Mutation series on a nanobody against a Pedobacter protein

The target was a glyoxalase/fosfomycin resistance/dioxygenase domain-containing protein from Pedobacter.

Target sequence: MSNVIRYASVYIQNETESISFYTQYLKFTFCENVKLGVDEEWWILRKDERAETGIILIKLSTKALSKSTLILHTHDCILAYCRLREAGATELSTPLYSSLGLSFSFYDPNGNKIMLLEERKYNDLEI

Starting nanobody, numbered sequentially along the chain: DVQLVESGGGLVQAGGSLGLSCAASGTIFSYYTMGWYRQAPGKQREMVATSNSKGITFYADSAKGRFTISRDNAKNTVYLQMNSLKPEDTAVYYCNYFDSDDDDGFVFYWGQGTQVTVSS

This is the structural model for those sequences.
């Protein structure tokens, strides 16, 4: 038995606005809507309908104001940055290099932080 | 590259119907999503409807019950049937395509748009 991360989740206030953001800027696709009782609703997004992982957009009947950070992999951080600017995304941070790699962030319509990370390979250490 | 061509826009009376289509040509990868967005003058572009490669759909609240998205995967074409049109539906309608098998994950394709005008 092994535990793996299947979904990350964030709270949302409007499903149309939120699904549009994750679809338009991050290429997630809407896969399923799930109602959990009278006060919680899930909108499941994956990169495609066969992917085993993804994100869940959680809408609560009472307003949840919790903000989360999603850290997503990118193969090319600078290209992703440029593409998002061209697509009209605003408030993108300047790409920052660290020991983990190159990253930048921006925000979804609910105030959740999205960070794109191009991880540094250990090639220097594997010589 | 993918080229997107929207068609079917025009002038229609309130309460009427209009069908839009968008054909994608060029290199198409597997597992792609197509959708319709619209932009009225001075407004932000807003999502209307999406359809993934298996035909699973999502509709904005403004479109539910009036608009129907459908797709023909053999032709790489997406359709938007718009019924019970209102003057508020007046906008330029754009189709959008993205392919989830694209490794950079951020290449989006947009059409040039087609004008829909609904008169009262």
């Amino acid at each position: 038995m092994s535990n793996v991360i299947r979904y990350a989740s964030v709270y949302i206030q409007n499903e149309t606005e939120s699904i549009s953001f994750y679809t338009q800027y991050l290429k997630f696709t809407f896969c399923e809507n799930v109602k959990l009782g009278v006060d919680e609703e899930w909108w499941i997004l994956r990169k495609d309908e066969r992917a085993e992982t993804g994100i869940i957009l959680i809408k609560l009947s009472t307003k949840a104001l919790s903000k989360s950070t999603l850290i997503l992999h990118t193969h090319d951080c600078i290209l992703a940055y440029c593409r998002l600017r061209e697509a009209g995304a605003t408030e993108l941070s300047t790409p920052l290099y660290s020991s983990l790699g190159l990253s930048f962030s921006f925000y979804d319509p609910n105030g959740n932080k999205i960070m794109l990370l191009e991880e540094r390979k250990y090639n220097d250490l594997e010589i | 590259d993918v080229q997107l061509v929207e068609s079917g826009g025009g002038l229609v009376q309130a309460g009427g119907s209009l069908g839009l289509s968008c054909a994608a040509s060029g290199t198409i990868f597997s597992y792609y999503t197509m959708g319709w967005y619209r932009q009225a003058p001075g407004k932000q572009r807003e999502m209307v409807a999406t359809s993934n490669s298996k035909g699973i759909t999502f509709y904005a609240d403004s479109a539910k019950g009036r608009f129907t998205i459908s797709r023909d995967n053999a032709k790489n074409t997406v359709y938007l049937q718009m019924n019970s049109l209102k003057p508020e539906d007046t906008a330029v309608y754009y189709c959008n395509y993205f392919d989830s098998d694209d490794d950079d994950g951020f290449v989006f394709y947009w059409g040039q748009g087609t004008q829909v005008t609904v008169s009262s």

All structures and effects on binding are estimates from computational prediction, plausible but never measured.

Step 1. p.Thr33His/p.Asn52His/p.Phe98Asp was a far poorer predicted binder than the starting design, which remained the incumbent. In the binder, CDR1 Thr33 had hydrogen-bonded to target Thr29, CDR2 Asn52 had made only glancing contact, and CDR3 Phe98 had rested against target Thr23 and Lys27. The variant could not be placed reliably. Trading an aromatic ring for a short carboxylate may have cost useful packing, but the mutations could not be judged separately.

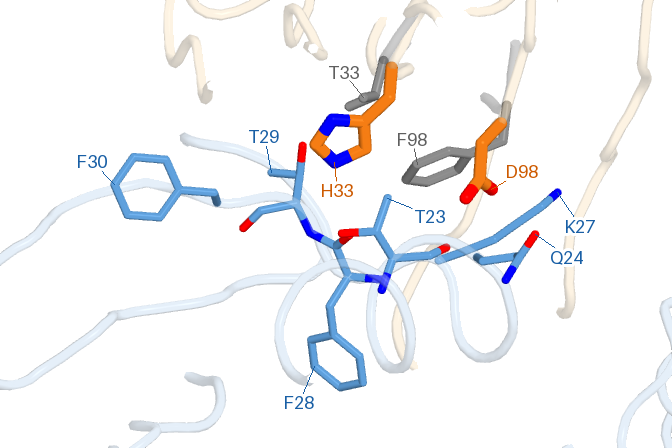
Binder p.Phe98Asp and p.Thr33His overlaid on the earlier pose, with old side chains gray, new ones orange, and target residues including Thr23, Lys27 and Thr29 blue. Dashes in these pictures mark polar contacts in a single prediction; the text counts only contacts that most of the models share.

Step 2. With p.Asn52Tyr/p.Phe58Met, the modelled interaction became much weaker. Binder Asn52 had offered little contact, whereas Phe58, also in CDR2, had covered a target patch formed by helix residues Glu15, Thr16 and Ile19 and strand residues Phe30 and Trp43. No dependable complex emerged. Flexible methionine might have filled that patch poorly, or tyrosine might have crowded its surroundings.

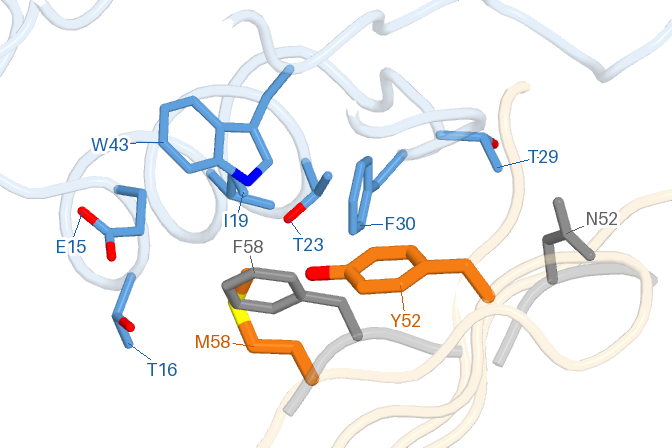
Binder p.Phe58Met and p.Asn52Tyr with target Glu15, Thr16, Ile19, Thr29, Phe30 and Trp43.

Step 3. p.Ser100Val produced a large predicted loss. The serine, in binder CDR3, had hydrogen-bonded to the backbone of target Lys27's distant sequence partner Lys47, and the valine's contacts could not be established. Valine is branched and has no hydroxyl, so the result suggested that a small polar side chain suited this spot.

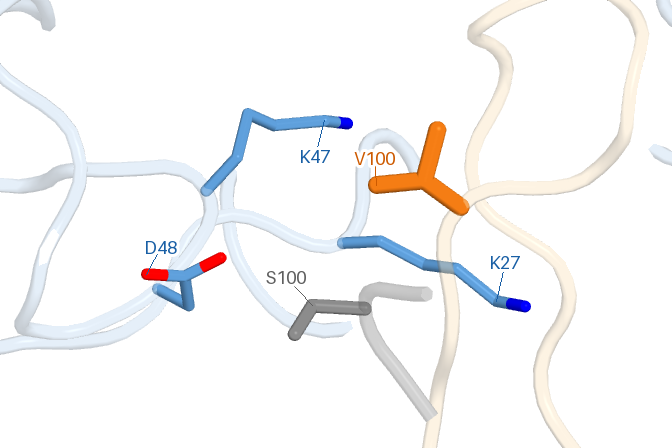
Binder p.Ser100Val superimposed on the earlier pose, with target Lys27, Lys47 and Asp48.

Step 4. p.Gly105His was computed to be strongly unfavorable. Binder Gly105 in CDR3 had only grazed target Leu26 and Lys27, and the variant had no trustworthy placement, so contacts did not explain the loss. The polar imidazole ring may have been a poor match for this part of the loop.

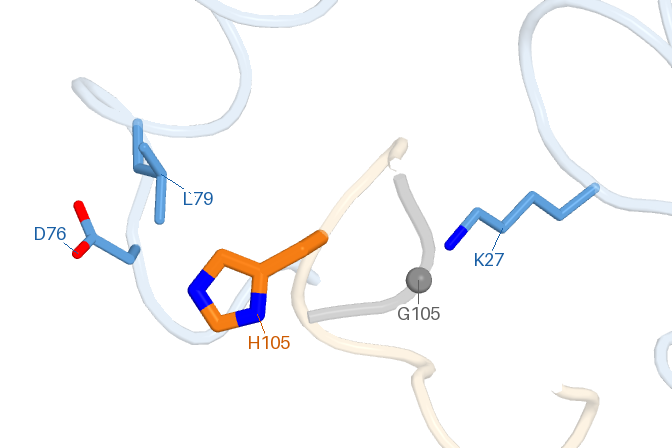
Binder p.Gly105His with target Lys27, Asp76 and Leu79.

Step 5. p.Phe58Ile underperformed the incumbent in silico by a wide margin. The binder's ring had lain against target Glu15, Thr16, Ile19, Phe30 and Trp43, and with isoleucine the binding mode became uncertain. Hydrophobicity alone therefore seemed insufficient here: the patch probably favored the reach and flat face of phenylalanine.

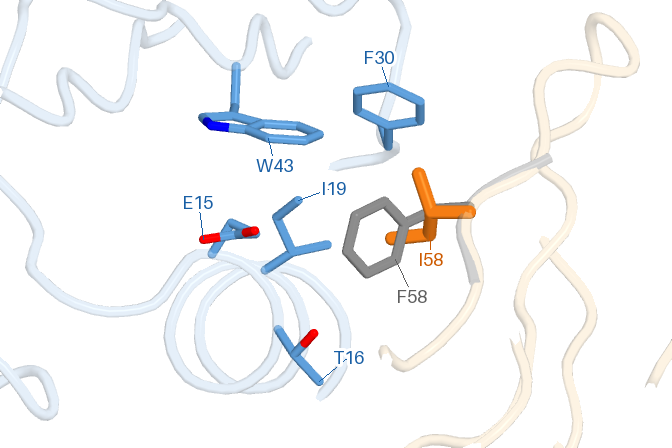
Binder p.Phe58Ile overlaid on the earlier pose, with target Glu15, Thr16, Ile19, Phe30 and Trp43.

Step 6. p.Asp103Ser/p.Val107Asp left predicted binding essentially unchanged and was not kept. Binder residue 103 skimmed target His75 in both forms. Asp107 retained the CDR3 backbone hydrogen bond to target Lys27 and added a salt bridge to target Arg83. However, binder Asp102 lost its salt bridge to Lys27, binder Phe106 left target Leu26, and binder Ser100 switched its hydrogen bond from target Lys47 to Asp48. Gains and losses plausibly cancelled.

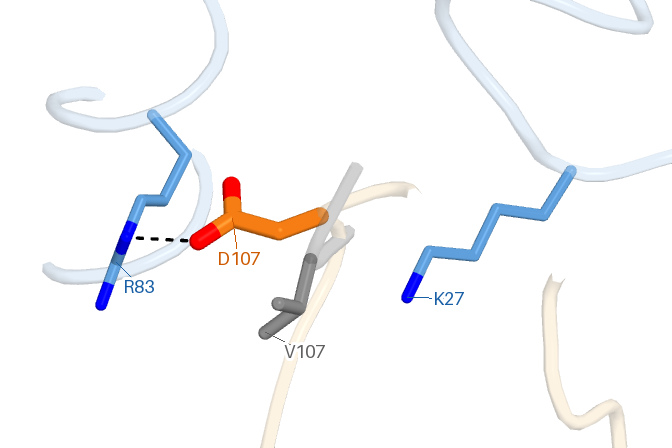
Binder p.Val107Asp with target Lys27 and Arg83.

Step 7. p.Phe58Tyr/p.Phe98Leu/p.Asp103Phe gave a steep predicted loss. It altered the binder ring beside target Ile19 and Phe30, removed the one beside target Thr23 and Lys27, and put a large hydrophobic group where contact with target His75 had been marginal. New contacts could not be assigned. An added hydroxyl at 58 might have fitted poorly, but either accompanying mutation could have been responsible.

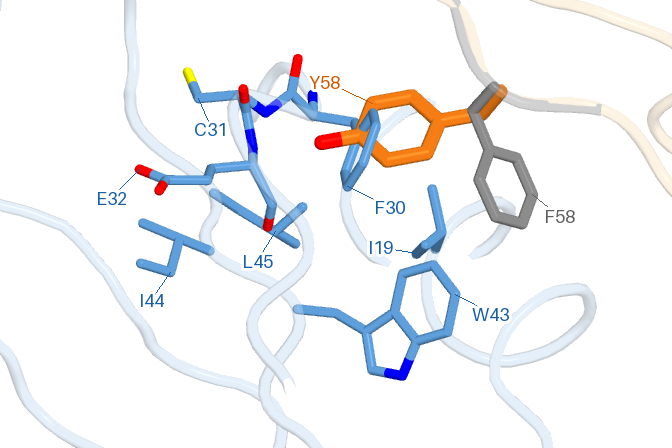
Binder p.Phe58Tyr superimposed on the earlier pose, with target Ile19, Phe30, Cys31, Glu32 and Trp43.

Step 8. p.Lys54Tyr made a much poorer predicted binder. Lys54 in CDR2 had leaned against target Glu49, and the variant found no convincing position. A flexible, positive side chain presumably suited that acidic neighbor better than a bulky neutral ring, although no salt bridge had been seen between them.

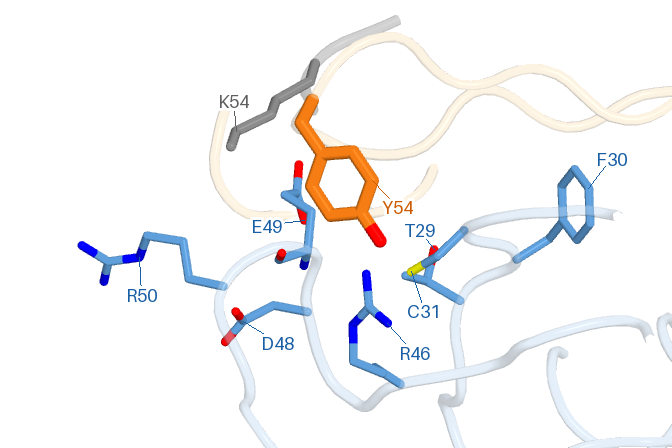
Binder p.Lys54Tyr overlaid on the earlier pose, with target Thr29, Cys31, Arg46, Asp48, Glu49 and Arg50.

Step 9. p.Phe98Trp/p.Asp99Glu/p.Ser100Asp weakened the modelled interaction severely. Binder Phe98 had contacted target Thr23 and Lys27, with its neighbor Asp99 just brushing that lysine, while binder Ser100 had bonded to the target Lys47 backbone. The new arrangement was unresolved. Tryptophan may have been too large, or Asp100 may have been repelled by target Asp48; neither possibility was tested alone.

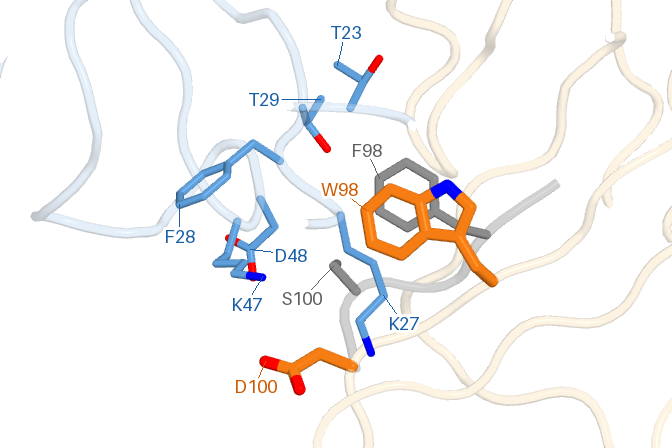
Binder p.Phe98Trp and p.Ser100Asp with target Thr23, Lys27, Phe28, Lys47 and Asp48.

Step 10. For p.Phe58Ile/p.Asp99Glu, the computed effect was highly unfavorable, and the starting design stayed the incumbent. No credible interface was obtained. Replacing the binder ring on target Ile19, Phe30 and Trp43 had been enough to do this in step 5, and lengthening the acid near target Lys27 did not rescue it.

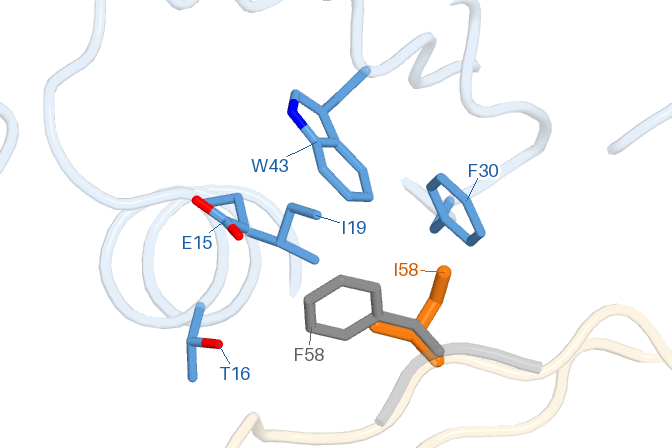
Binder p.Phe58Ile superimposed on the earlier pose, among target Glu15, Thr16, Ile19, Phe30 and Trp43.

Step 11. p.Gly105Ile/p.Phe108Asp brought a large predicted gain and became the incumbent. Binder Phe108 had rested on target Gln24, Tyr25 and Lys27, whereas Asp108 formed a salt bridge with Lys27. Binder Ile105 reached target helix residue Leu79, a hydrophobic contact that glycine had lacked, so bulk alone seemed unlikely to explain step 4. Elsewhere, binder Lys64 paired with target Glu15, and binder Met47 and Ser100 met target Thr23 and Asp48, respectively. The binder gave up the contacts from Phe58 to Trp43, Ser100 to Lys47 and Asp102 to Lys27. Charge pairing and new packing could both have helped, but their shares were unknown.

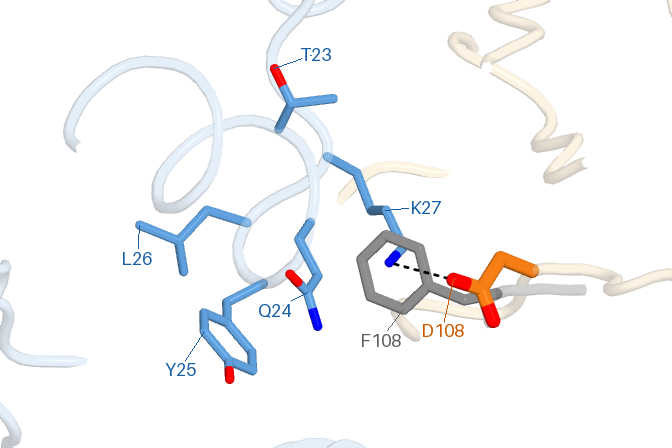
Binder p.Phe108Asp with target Thr23, Gln24, Tyr25, Leu26 and Lys27.

Step 12. p.Phe98Tyr outperformed the new incumbent in silico and was carried forward. Phenylalanine had touched target Thr23, Lys27 and Thr29. Tyrosine sat against target Lys27 and Phe28 and hydrogen-bonded to the Phe28 backbone. Binder Asn52 also gained hydrogen bonds to target Glu49 and the Phe30 backbone, and binder Tyr31 met target Asp48, while binder Ala60 left target Thr16. The hydroxyl probably helped by adding a polar anchor while preserving aromatic packing.

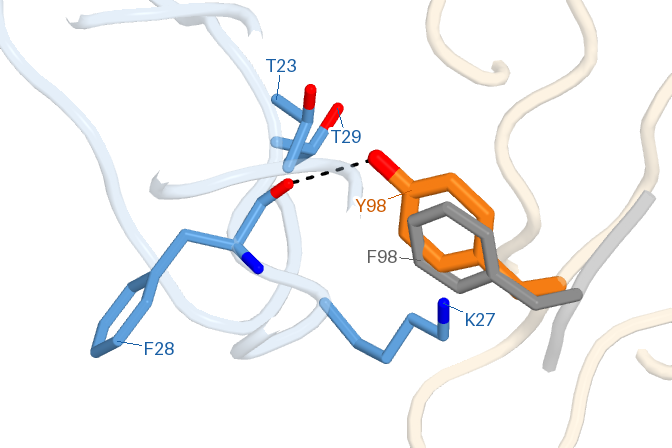
Binder p.Phe98Tyr with target Thr23, Lys27, Phe28 and Thr29.

Step 13. p.Thr33Asn was computed to be about neutral, so the incumbent stood. Like threonine, binder Asn33 hydrogen-bonded to target Thr29. It also packed more closely there, while binder Tyr98 lost its packing against target Phe28. Either small polar residue appeared able to serve this strand position.

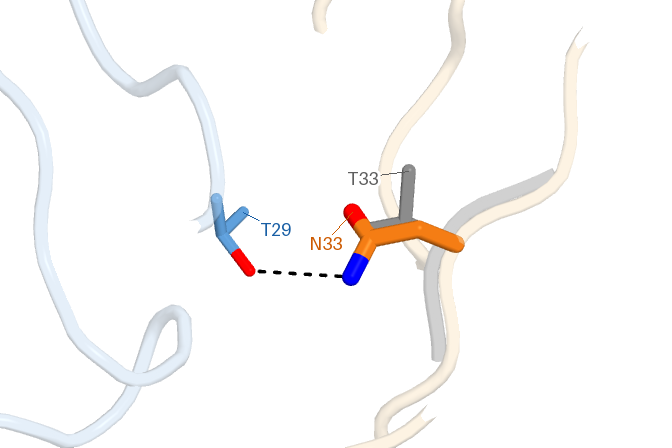
Binder p.Thr33Asn with target Thr29.

Step 14. After p.Asn52Leu/p.Ile56Val/p.Tyr98Phe, the modelled interaction was far weaker, and the variant was dropped. Its placement was unreliable, but the new side chains could not supply the hydrogen bonds from binder Asn52 to target Phe30 and Glu49, or from binder Tyr98 to target Phe28. Valine also offered less surface than Ile56 had to target Phe30 and Cys31. Reversing step 12 likely contributed, with the cost of the other mutations undetermined.

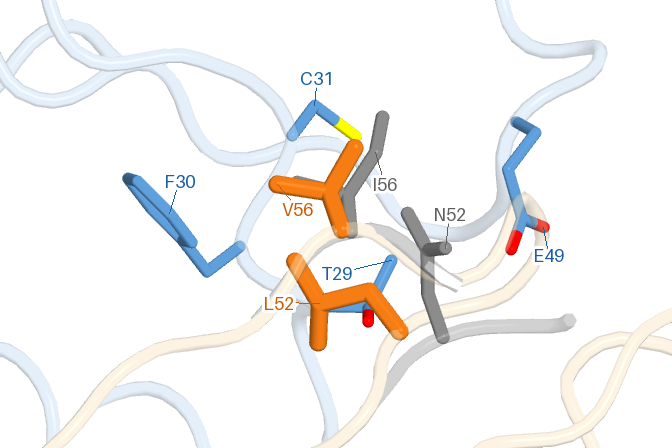
Binder p.Asn52Leu and p.Ile56Val overlaid on the earlier pose, with target Thr29, Phe30, Cys31 and Glu49.

Step 15. p.Tyr31Ile/p.Ser100Arg/p.Phe106Asp underperformed badly in silico and was set aside. Binder Tyr31 had lain against target Asp48 and Arg50, to which binder Ser100 had hydrogen-bonded. Binder Phe106 had occupied a largely hydrophobic site made of target Leu26, Lys27, Ala80, Leu84 and Leu116. With no well-defined complex, the causes remained conjecture: a carboxylate would be costly to bury in that site, and Arg100 might have been repelled by target Arg50.

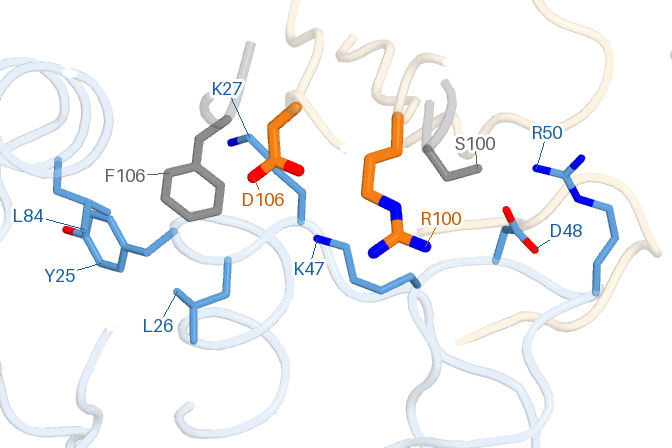
Binder p.Phe106Asp and p.Ser100Arg superimposed on the earlier pose, with target Leu26, Lys27, Asp48, Arg50 and Leu84.

Step 16. p.Tyr31Pro/p.Thr57Ala/p.Asp101Ser was a better predicted binder and replaced the incumbent. Binder Pro31 kept the packing against target Asp48 and Arg50, and binder residue 57 still scarcely reached target Phe30. Binder Asp101 had formed a salt bridge with Arg50, but Ser101 had no persistent partner. Hydrogen bonds from binder Asn52 to target Glu49 and binder Ser100 to target Arg50 also disappeared. These changes did not explain the gain. Proline may have stiffened CDR1, but no variant isolated it.

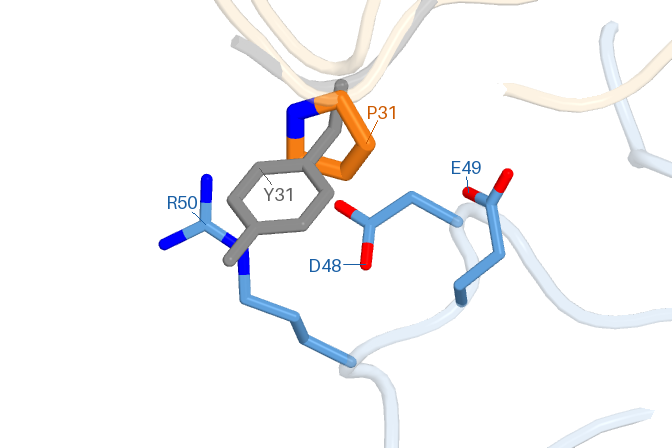
Binder p.Tyr31Pro with target Asp48, Glu49 and Arg50.

The best design overall came from step 16 and was a far better predicted binder than the start, with a confidently modelled interface. It carried p.Tyr31Pro/p.Thr57Ala/p.Phe98Tyr/p.Asp101Ser/p.Gly105Ile/p.Phe108Asp.

Final nanobody: DVQLVESGGGLVQAGGSLGLSCAASGTIFSPYTMGWYRQAPGKQREMVATSNSKGIAFYADSAKGRFTISRDNAKNTVYLQMNSLKPEDTAVYYCNYYDSSDDDIFVDYWGQGTQVTVSS

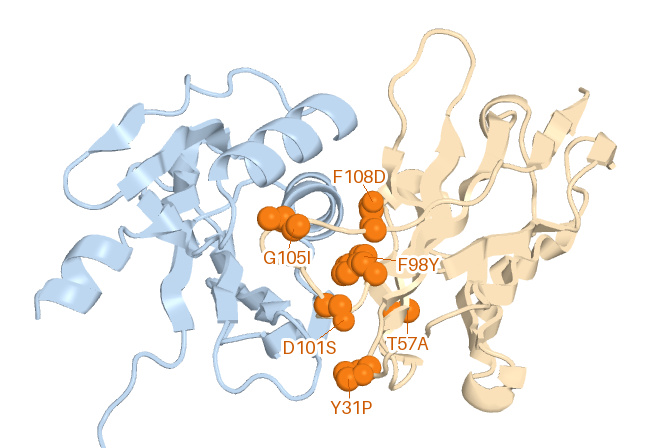
The whole final complex, with the target pale blue, the binder pale orange, and side chains that differ from the start as orange spheres.

The predictions favored a binder that covered the target's hydrophobic patches with aromatic rings. Binder Phe58 lay on target Ile19, Phe30 and Trp43, and binder Phe106 on target Leu26, Ala80, Leu84 and Leu116, although only position 58 was tested alone. Aliphatic residues extended this coverage in the final model, with binder Ile56 on target Phe30 and Cys31, and binder Ile105 on target Leu79 and Ala80.

Around those patches, the predictions favored matched polar groups. The target's Lys27 and Phe28 were best served by tyrosine at binder position 98, which combined packing with a hydrogen bond to the target backbone. Binder Asp108, favored jointly with Ile105, supplied the opposite charge to Lys27. Target Thr29 accepted threonine or asparagine at binder position 33, and the target loop from Lys47 to Arg50 appeared to suit binder Ser53, Lys54 and Ser100. The final model also linked binder Asn52 to the target Phe30 backbone, binder Asp104 to target Thr74 and His75, and binder Lys64 to target Glu15.

The predictions most clearly disfavored isoleucine at binder position 58, tyrosine at 54, valine at 100 and histidine at 105, each of which gave a large computed loss by itself. Acids replacing the rings at 98 or 106, charges at 100 and larger or nonpolar residues at 52 also looked worth avoiding, though that evidence came only from combined mutations.